Scientist: The target is a MOSC domain-containing protein from an unclassified Candidatus Eisenbacteria organism: MTPTVVALHLSSASRAPLRRVEQADALLDRGLEGDRHAKPGSRRSVLLMEQEVLGDLGLAAGDVREQVTVRGLDLGALAAGARLRVGGALLEVSEPCAPCARMDELRPGLRAAIAGRRGRFVRVVGAGRIAVGDGLVLQPPG

The starting design is a 66-residue minibinder: QRARRRRRGGRRELSRRERERRRRQYLEWFRRQYRALLRALRRGRASERSAEFFRQQFAEMMAQFN

Predicted starting complex, target first:
Amino acid sequence: MTPTVVALHLSSASRAPLRRVEQADALLDRGLEGDRHAKPGSRRSVLLMEQEVLGDLGLAAGDVREQVTVRGLDLGALAAGARLRVGGALLEVSEPCAPCARMDELRPGLRAAIAGRRGRFVRVVGAGRIAVGDGLVLQPPG
Amino acid sequence: QRARRRRRGGRRELSRRERERRRRQYLEWFRRQYRALLRALRRGRASERSAEFFRQQFAEMMAQFN
């Protein structure tokens, strides 16, 4: 299975419903255009999440408020500094996403159930367009 | 002189020192990713498909260095 983007979501406001989109422009050192998390210098502006983990937990794409839902890649295998070319964009893994108490608001017990599999934050290190259906490829630094 | 310019001007060539540095940088980066992969496999957070992905990507990258 080739690693693939299966969904994209943007957030306009805290706690507002996410907006599903078919493509998004990744902005260098900010995040996805139109997403409230897109802030200069942020290491947490874009959250990747595995469709397989969501499926295991009975969740749909976007349910844990991720921006990029992927299949066919185990995000837990990526160290900080790992780079992924995704469509026209270059993303760099910054840190694991720790589940927070809001997971339990979504579903009691979810925080514990998703621990260690809550996705990875990335930052945009190369600008470009990401679309549903795009592949993900490891890219060495430089 | 024209031949020298064509070799240098069409595509920037790395010096031997820069090529060696780039190669070391790639190996260090790969070691970090490989250690993360091994940890994920031990914890049940990754599968053999991830190992295949890393091997394929590494082989393609290293082919550039002969």

How does it sit?

Colleague: Its second and third helices and their connecting loop form the interface. Binder Tyr26, Trp29, Gln57 and Met61 gather around target Leu138 to Pro141, and binder Phe53 and Phe54 also meet Leu138. Binder Gln33, Ala36 and Ala40 line the target's Ala77 to Ala82 stretch, while Ser47 and Ser50 hydrogen-bond to target Asp74. All structures and outcomes here are computed, with no experiment to confirm them.

Scientist: Is methionine in place of binder Gln33 going to make binding worse?

Colleague: Yes, it is predicted to be worse. Gln33 touches target Ala79 and Ala82 and hydrogen-bonds to the Ala79 backbone. Methionine lacks the amide for that bond, which may be why the variant has no reliable placement.

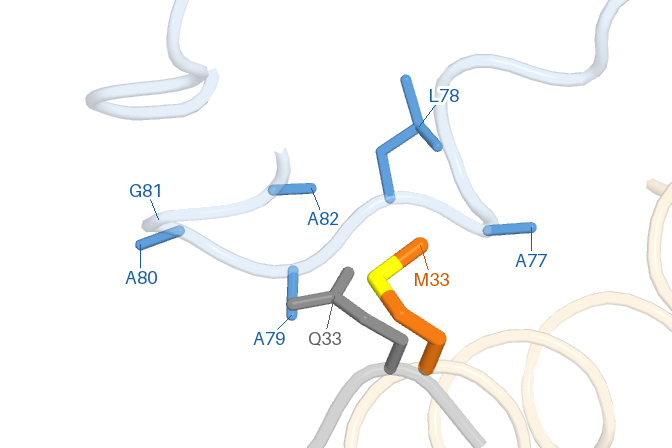
Methionine (orange, new) in place of binder Gln33 (gray, old), with target Ala77 to Ala82 in blue. Here and below, any dashes link polar atoms that lie close in one sampled model; the text counts only contacts that most of the models share.

Scientist: Would binding be better or worse with phenylalanine in place of Tyr34?

Colleague: Neither, it is expected to be similar. Neither ring keeps steady contact with the target, and the starting design remains the running best.

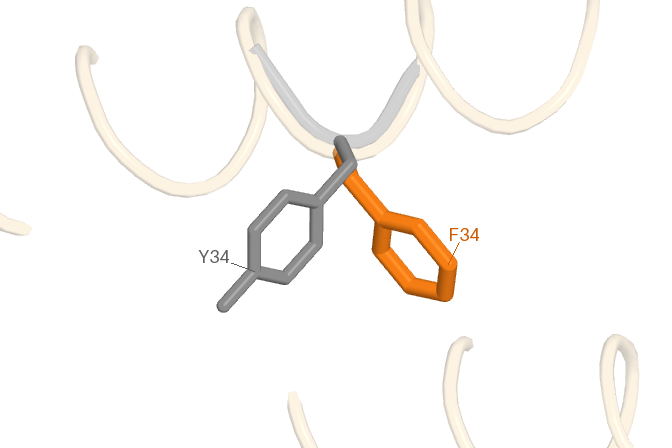
Phenylalanine in place of binder Tyr34, with no target residue close enough to show.

Scientist: With glutamine in place of Arg32, does it bind less well than the running best?

Colleague: No, just as well in the prediction, so Arg32 stays. Arginine only grazes target Ala79, and glutamine has no lasting contact. Binder Trp29 and Phe53 lose touch with target Leu138 and Val137 respectively, at no evident cost.

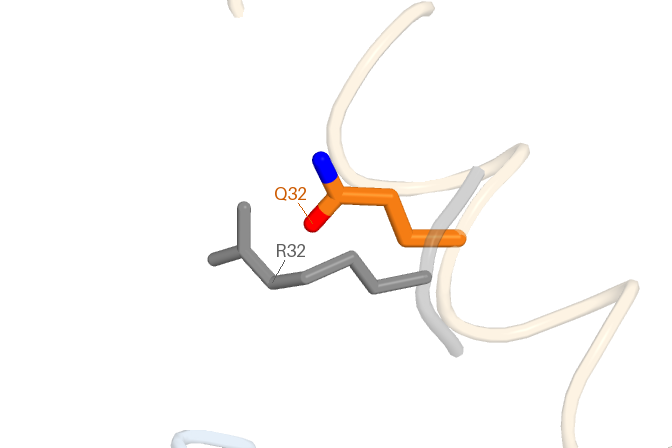
Glutamine in place of binder Arg32, with no target residue near enough to draw.

Scientist: True or false: histidine in place of Leu37 would boost affinity.

Colleague: False; predicted affinity goes down. Leu37 just brushes target Ala77, yet with histidine the binder finds no convincing pose. That small contact explains little, though a polar ring may fit the local packing poorly.

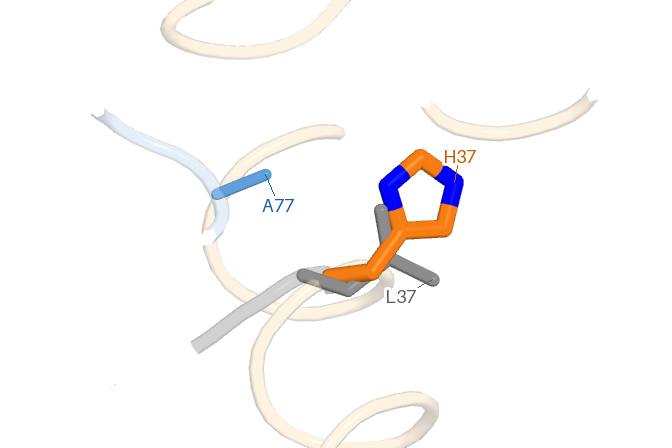
Histidine in place of binder Leu37, beside target Ala77.

Scientist: I'm worried valine in place of Ala40 might wreck binding. Should I be?

Colleague: Yes, binding is predicted to worsen. Ala40 rests against target Ala77, and with valine the docking becomes uncertain. There is probably little room here for a branched side chain.

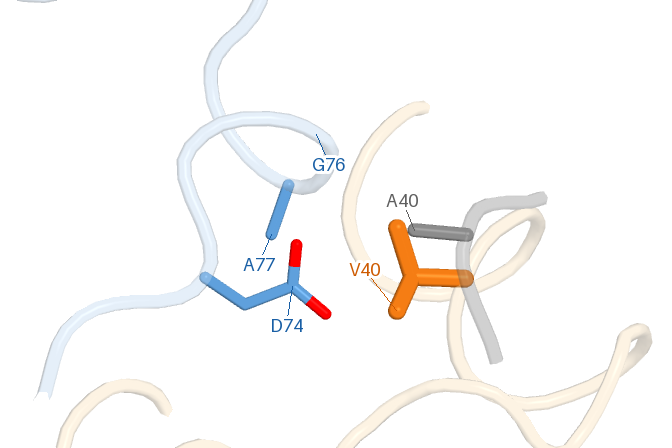
Valine in place of binder Ala40, near target Asp74, Gly76 and Ala77.

Scientist: Is phenylalanine in place of Met61 a favourable mutation?

Colleague: Yes, it is computed to be favourable, and it enters the running best. Both side chains lie against target Pro140, while binder Trp29 loses its hydrogen bond to the target's Gly81 backbone and its contact with Ala82. Aromatic rings often pair well with proline, but these contacts don't establish a reason for the gain.

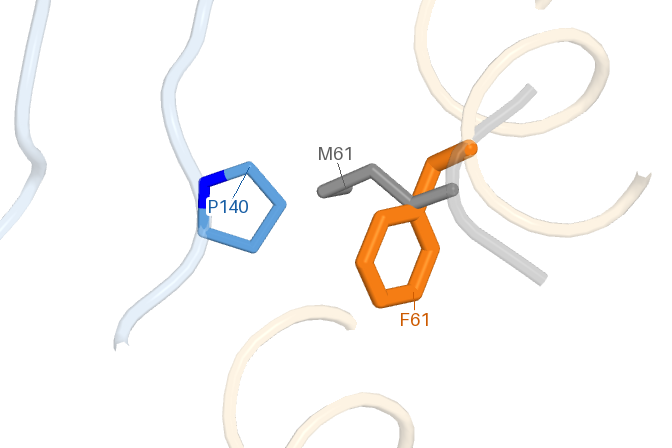
Phenylalanine in place of binder Met61, beside target Pro140.

Scientist: Is the variant with leucine in place of Phe53 going to bind worse?

Colleague: Yes, worse, according to the prediction. Phe53 spans a nonpolar patch of target Pro3, Leu73, Val137 and Leu138, and leucine leaves no dependable pose. Although hydrophobic too, it may be too small to cover that patch.

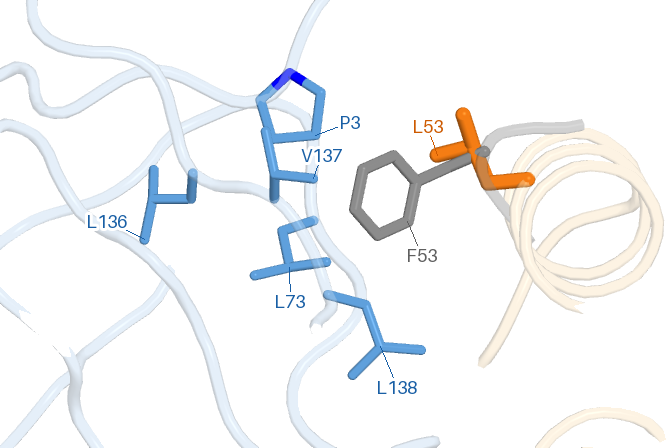
Leucine in place of binder Phe53, among target Pro3, Leu73, Val137 and Leu138.

Scientist: Would it bind better or worse with tryptophan in place of Leu37?

Colleague: Far worse, as modelled. In the running best, Leu37 sits against target Ala77; with tryptophan, no clear arrangement emerges. Since histidine also loses, the site seems to suit an aliphatic side chain better than a rigid ring.

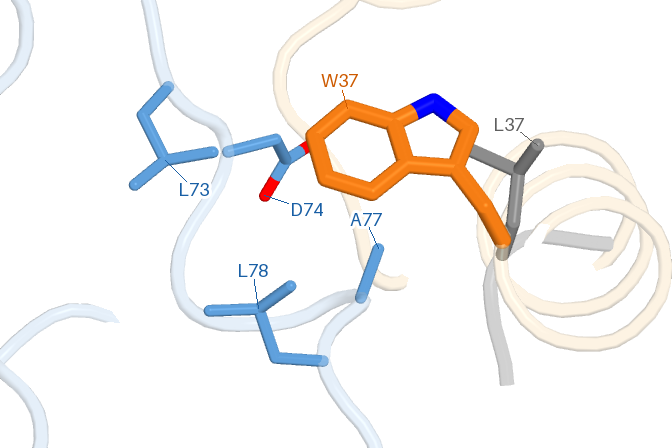
Tryptophan in place of binder Leu37, near target Leu73, Asp74, Ala77 and Leu78.

Scientist: Does the variant with leucine in place of Phe54 bind less well than the running best?

Colleague: Yes, it is expected to bind less well. Phe54 leans on target Leu138, and the leucine variant cannot be placed with confidence. The broad ring probably fills space that leucine leaves empty.

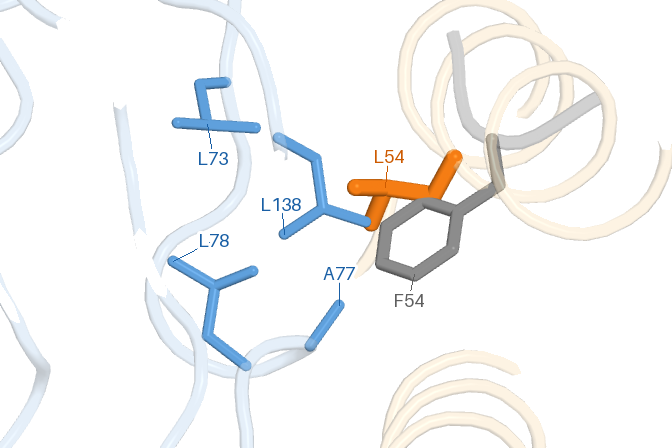
Leucine in place of binder Phe54, near target Leu73, Ala77, Leu78 and Leu138.

Scientist: True or false: threonine in place of Ser50 would raise affinity.

Colleague: True, computed affinity goes up, and Thr50 joins Phe61 in the running best. Both serine and threonine hydrogen-bond to the side chain and backbone of target Asp74. With the contacts unchanged, the added methyl may help by steadying the hydroxyl or filling a little space.

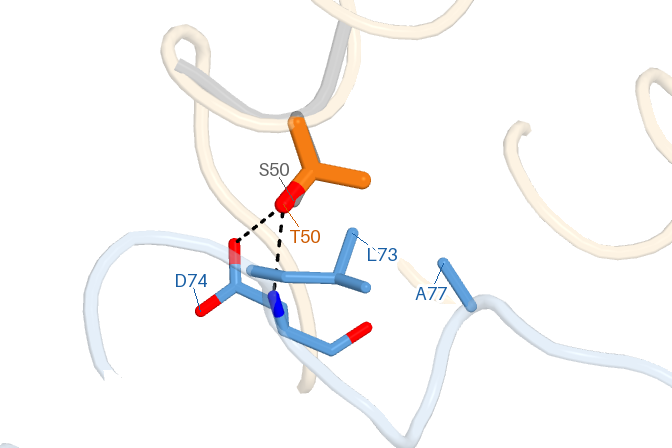
Threonine in place of binder Ser50, beside target Leu73, Asp74 and Ala77.

Scientist: Should I worry about asparagine in place of Phe61?

Colleague: No, it seems to leave predicted binding alone, and Phe61 stays. Asparagine still meets target Pro140 but no longer Leu138. Elsewhere, binder Thr50 gains contact with target Leu73, and binder Phe30 leaves Pro140. A ring at 61 appears dispensable here.

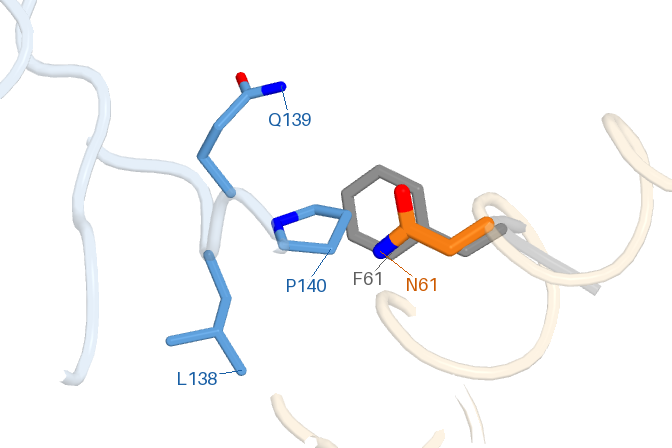
Asparagine in place of binder Phe61, near target Leu138 to Pro140.

Scientist: Could you say whether tryptophan in place of Tyr26 is favourable?

Colleague: It is neutral in the prediction, and isn't kept. Tryptophan retains tyrosine's contact with target Pro140, reaches Pro141 and hydrogen-bonds to its backbone. Those additions may count for little because the target's chain end is likely mobile.

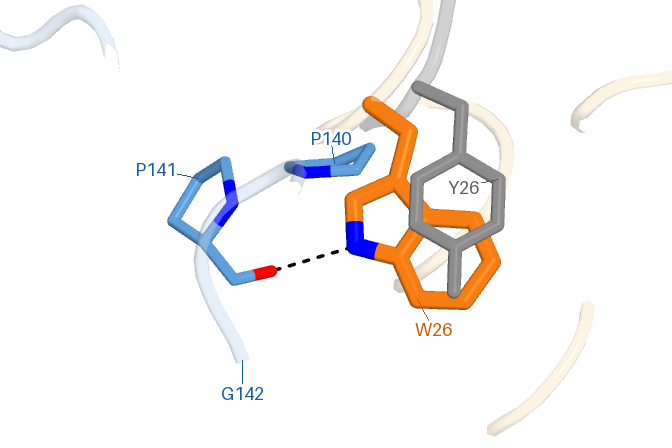
Tryptophan in place of binder Tyr26, beside target Pro140 to Gly142.

Scientist: Is isoleucine in place of Thr50 going to weaken binding?

Colleague: Yes, modelled binding is far worse. Isoleucine touches target Leu73, Asp74, Ala77, Leu78 and Leu138, but threonine's hydrogen bonds to Asp74 vanish. The pose shifts, and binder Tyr26 and Trp29 come away from target Pro140. Wider nonpolar contact apparently cannot replace the hydroxyl.

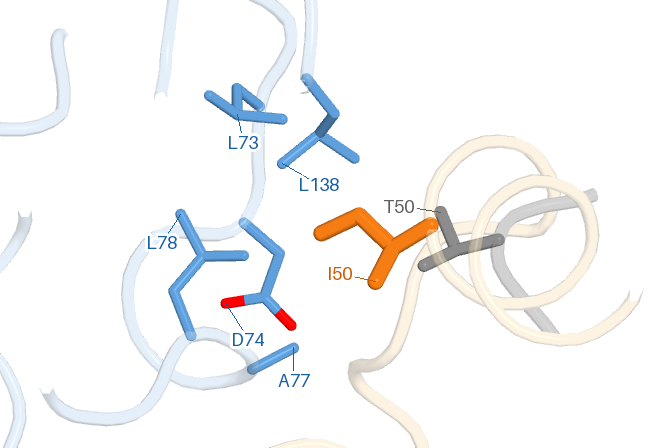
Isoleucine in place of binder Thr50, with the old binder laid onto the new pose, near target Leu73, Asp74 and Leu138.

Scientist: Better or worse with isoleucine in place of Ser47?

Colleague: Worse, the prediction suggests. Ser47, in the binder's loop, hydrogen-bonds to target Asp74 through both backbone and side chain, whereas isoleucine lies against target Ala77. The backbones of binder Glu48 and Arg49 bond to Asp74 instead, seemingly without making up the loss.

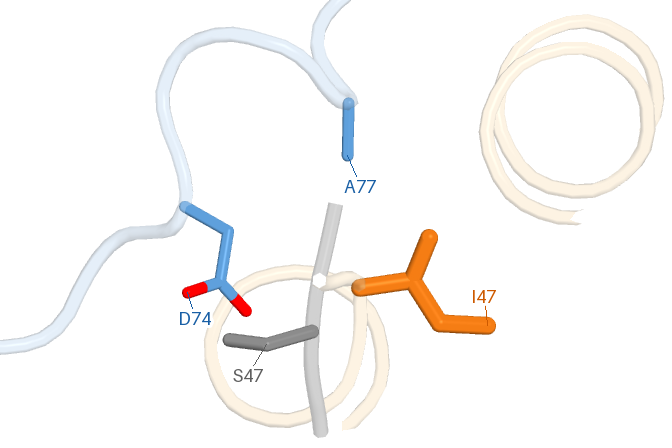
Isoleucine in place of binder Ser47, with the old binder overlaid on the new pose, near target Asp74 and Ala77.

Scientist: Does phenylalanine in place of Tyr34, now alongside Thr50 and Phe61, bind less well than the running best?

Colleague: No, it is predicted to bind better, and Phe34 is carried forward. Neither residue steadily touches the target, so the contacts don't explain it; binder Ala36 even loses target Ala79. This mutation is neutral in the starting design, so its effect may depend on the surrounding sequence.

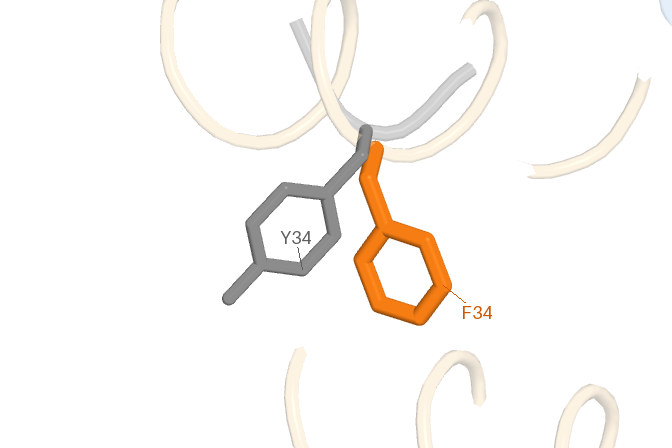
Phenylalanine in place of binder Tyr34, with no target residue within drawing range.

Scientist: True or false: valine in place of Phe61 would boost affinity.

Colleague: False; computed affinity stays level, and Phe61 remains. Valine keeps the contact with target Pro140. As in the asparagine step, a smaller residue seems sufficient.

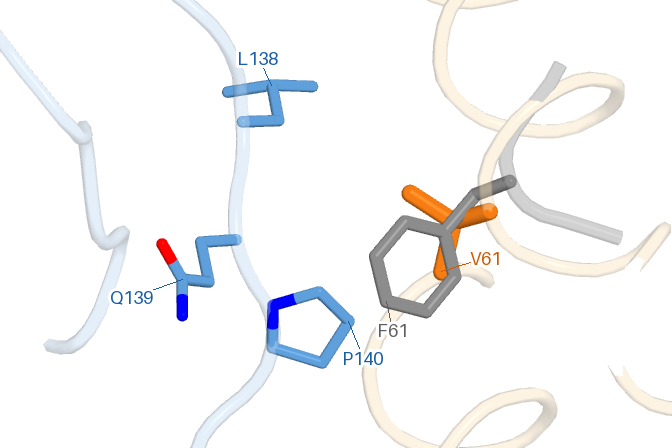
Valine in place of binder Phe61, near target Leu138 to Pro140.

Scientist: I'm worried arginine in place of Thr50 might ruin binding. Should I be?

Colleague: Yes, binding is predicted to worsen greatly. Thr50 hydrogen-bonds to target Asp74, and the arginine variant has no trustworthy pose. Its charge complements aspartate, but it is probably too long for a site that suits a short hydroxyl side chain.

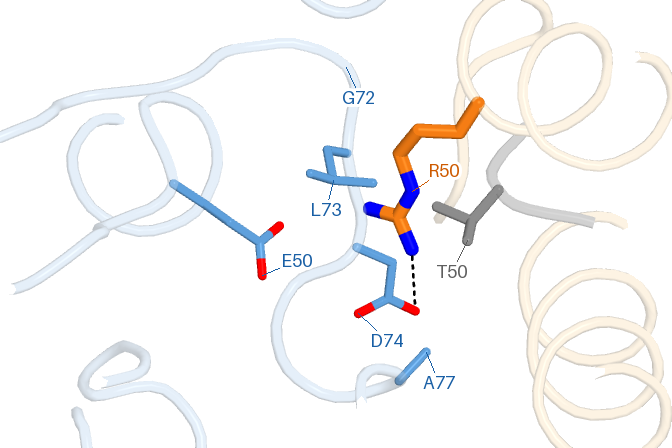
Arginine in place of binder Thr50, near target Glu50, Gly72, Leu73, Asp74 and Ala77.

Scientist: Is tyrosine in place of Phe54 favourable?

Colleague: Neither favourable nor harmful, as modelled, so Phe54 stays. Tyrosine still touches target Ala77 and Leu138, loses Leu78 and adds a hydrogen bond to the Ala77 backbone. Taken with the leucine step, this suggests the ring is what matters.

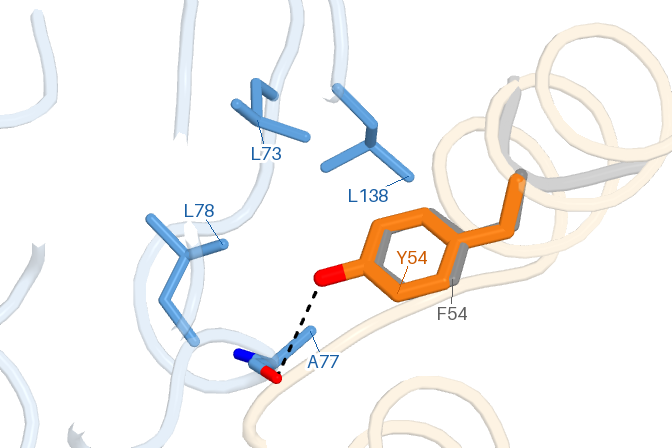
Tyrosine in place of binder Phe54, near target Leu73, Ala77, Leu78 and Leu138.

Scientist: Is the variant with valine in place of Gln57 going to bind worse?

Colleague: Yes, far worse in the prediction. Gln57 lies along target Val137 and Leu138 and hydrogen-bonds to the Leu138 backbone. Valine touches Leu138 and Pro140, but its side chain cannot make that bond, which likely explains the drop. Other contacts rearrange, with binder Gln33 bonding to the target's Ala79 backbone again, without compensating.

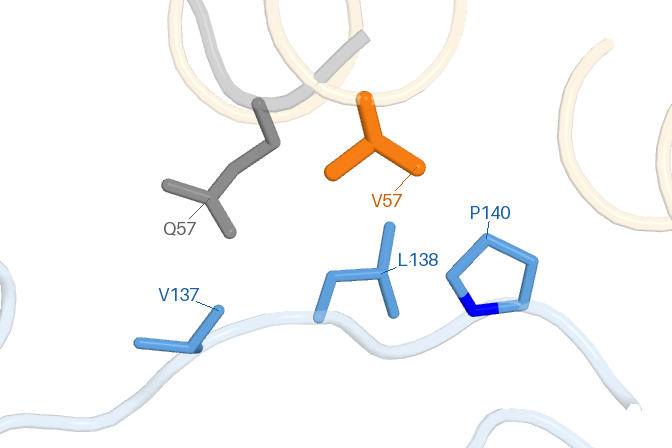
Valine in place of binder Gln57, near target Val137, Leu138 and Pro140.

Scientist: Which design is best overall?

Colleague: The one with phenylalanine in place of Tyr34, threonine in place of Ser50 and phenylalanine in place of Met61. It has a confidently modelled interface and is predicted to bind far better than the start: QRARRRRRGGRRELSRRERERRRRQYLEWFRRQFRALLRALRRGRASERTAEFFRQQFAEFMAQFN

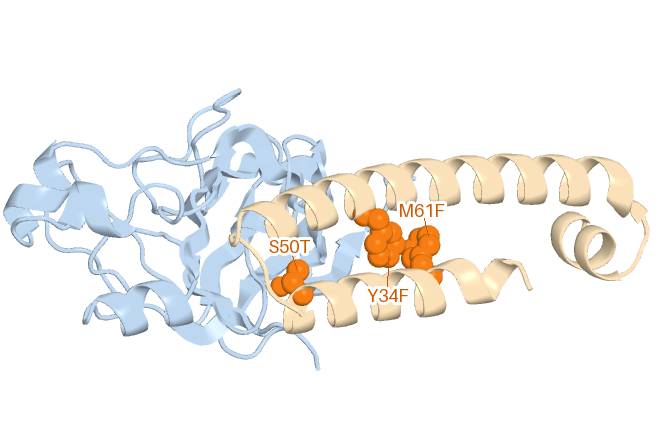
The final complex, with the target pale blue, the binder pale orange and side chains that differ from the start as orange spheres.

Scientist: So what does this target want from a binder?

Colleague: The predictions favour polar anchors beside aromatic packing. They prefer small hydroxyl residues facing target Asp74, serine at binder position 47 and threonine at 50, and glutamine at 57 to bond with the target's Leu138 backbone. The nonpolar surface around target Leu138 suits phenylalanine at binder 53 and phenylalanine or tyrosine at 54.

Binder Tyr26, Trp29, Phe30 and Phe61 surround target Pro140, though Trp29 and Phe30 are untested. Position 26 also accepts tryptophan. At 61, phenylalanine beats methionine, but asparagine and valine do about as well as phenylalanine. Away from the interface, binder Phe34 is favoured in the later sequence.

The predictions argue against rings at binder 37, valine at 40, and leucine at 53 or 54. They also disfavour trading the hydrogen-bonding residues at 33, 47, 50 or 57 for hydrophobic ones, especially at 50 and 57, and putting a long arginine at 50, where a small hydroxyl residue fits.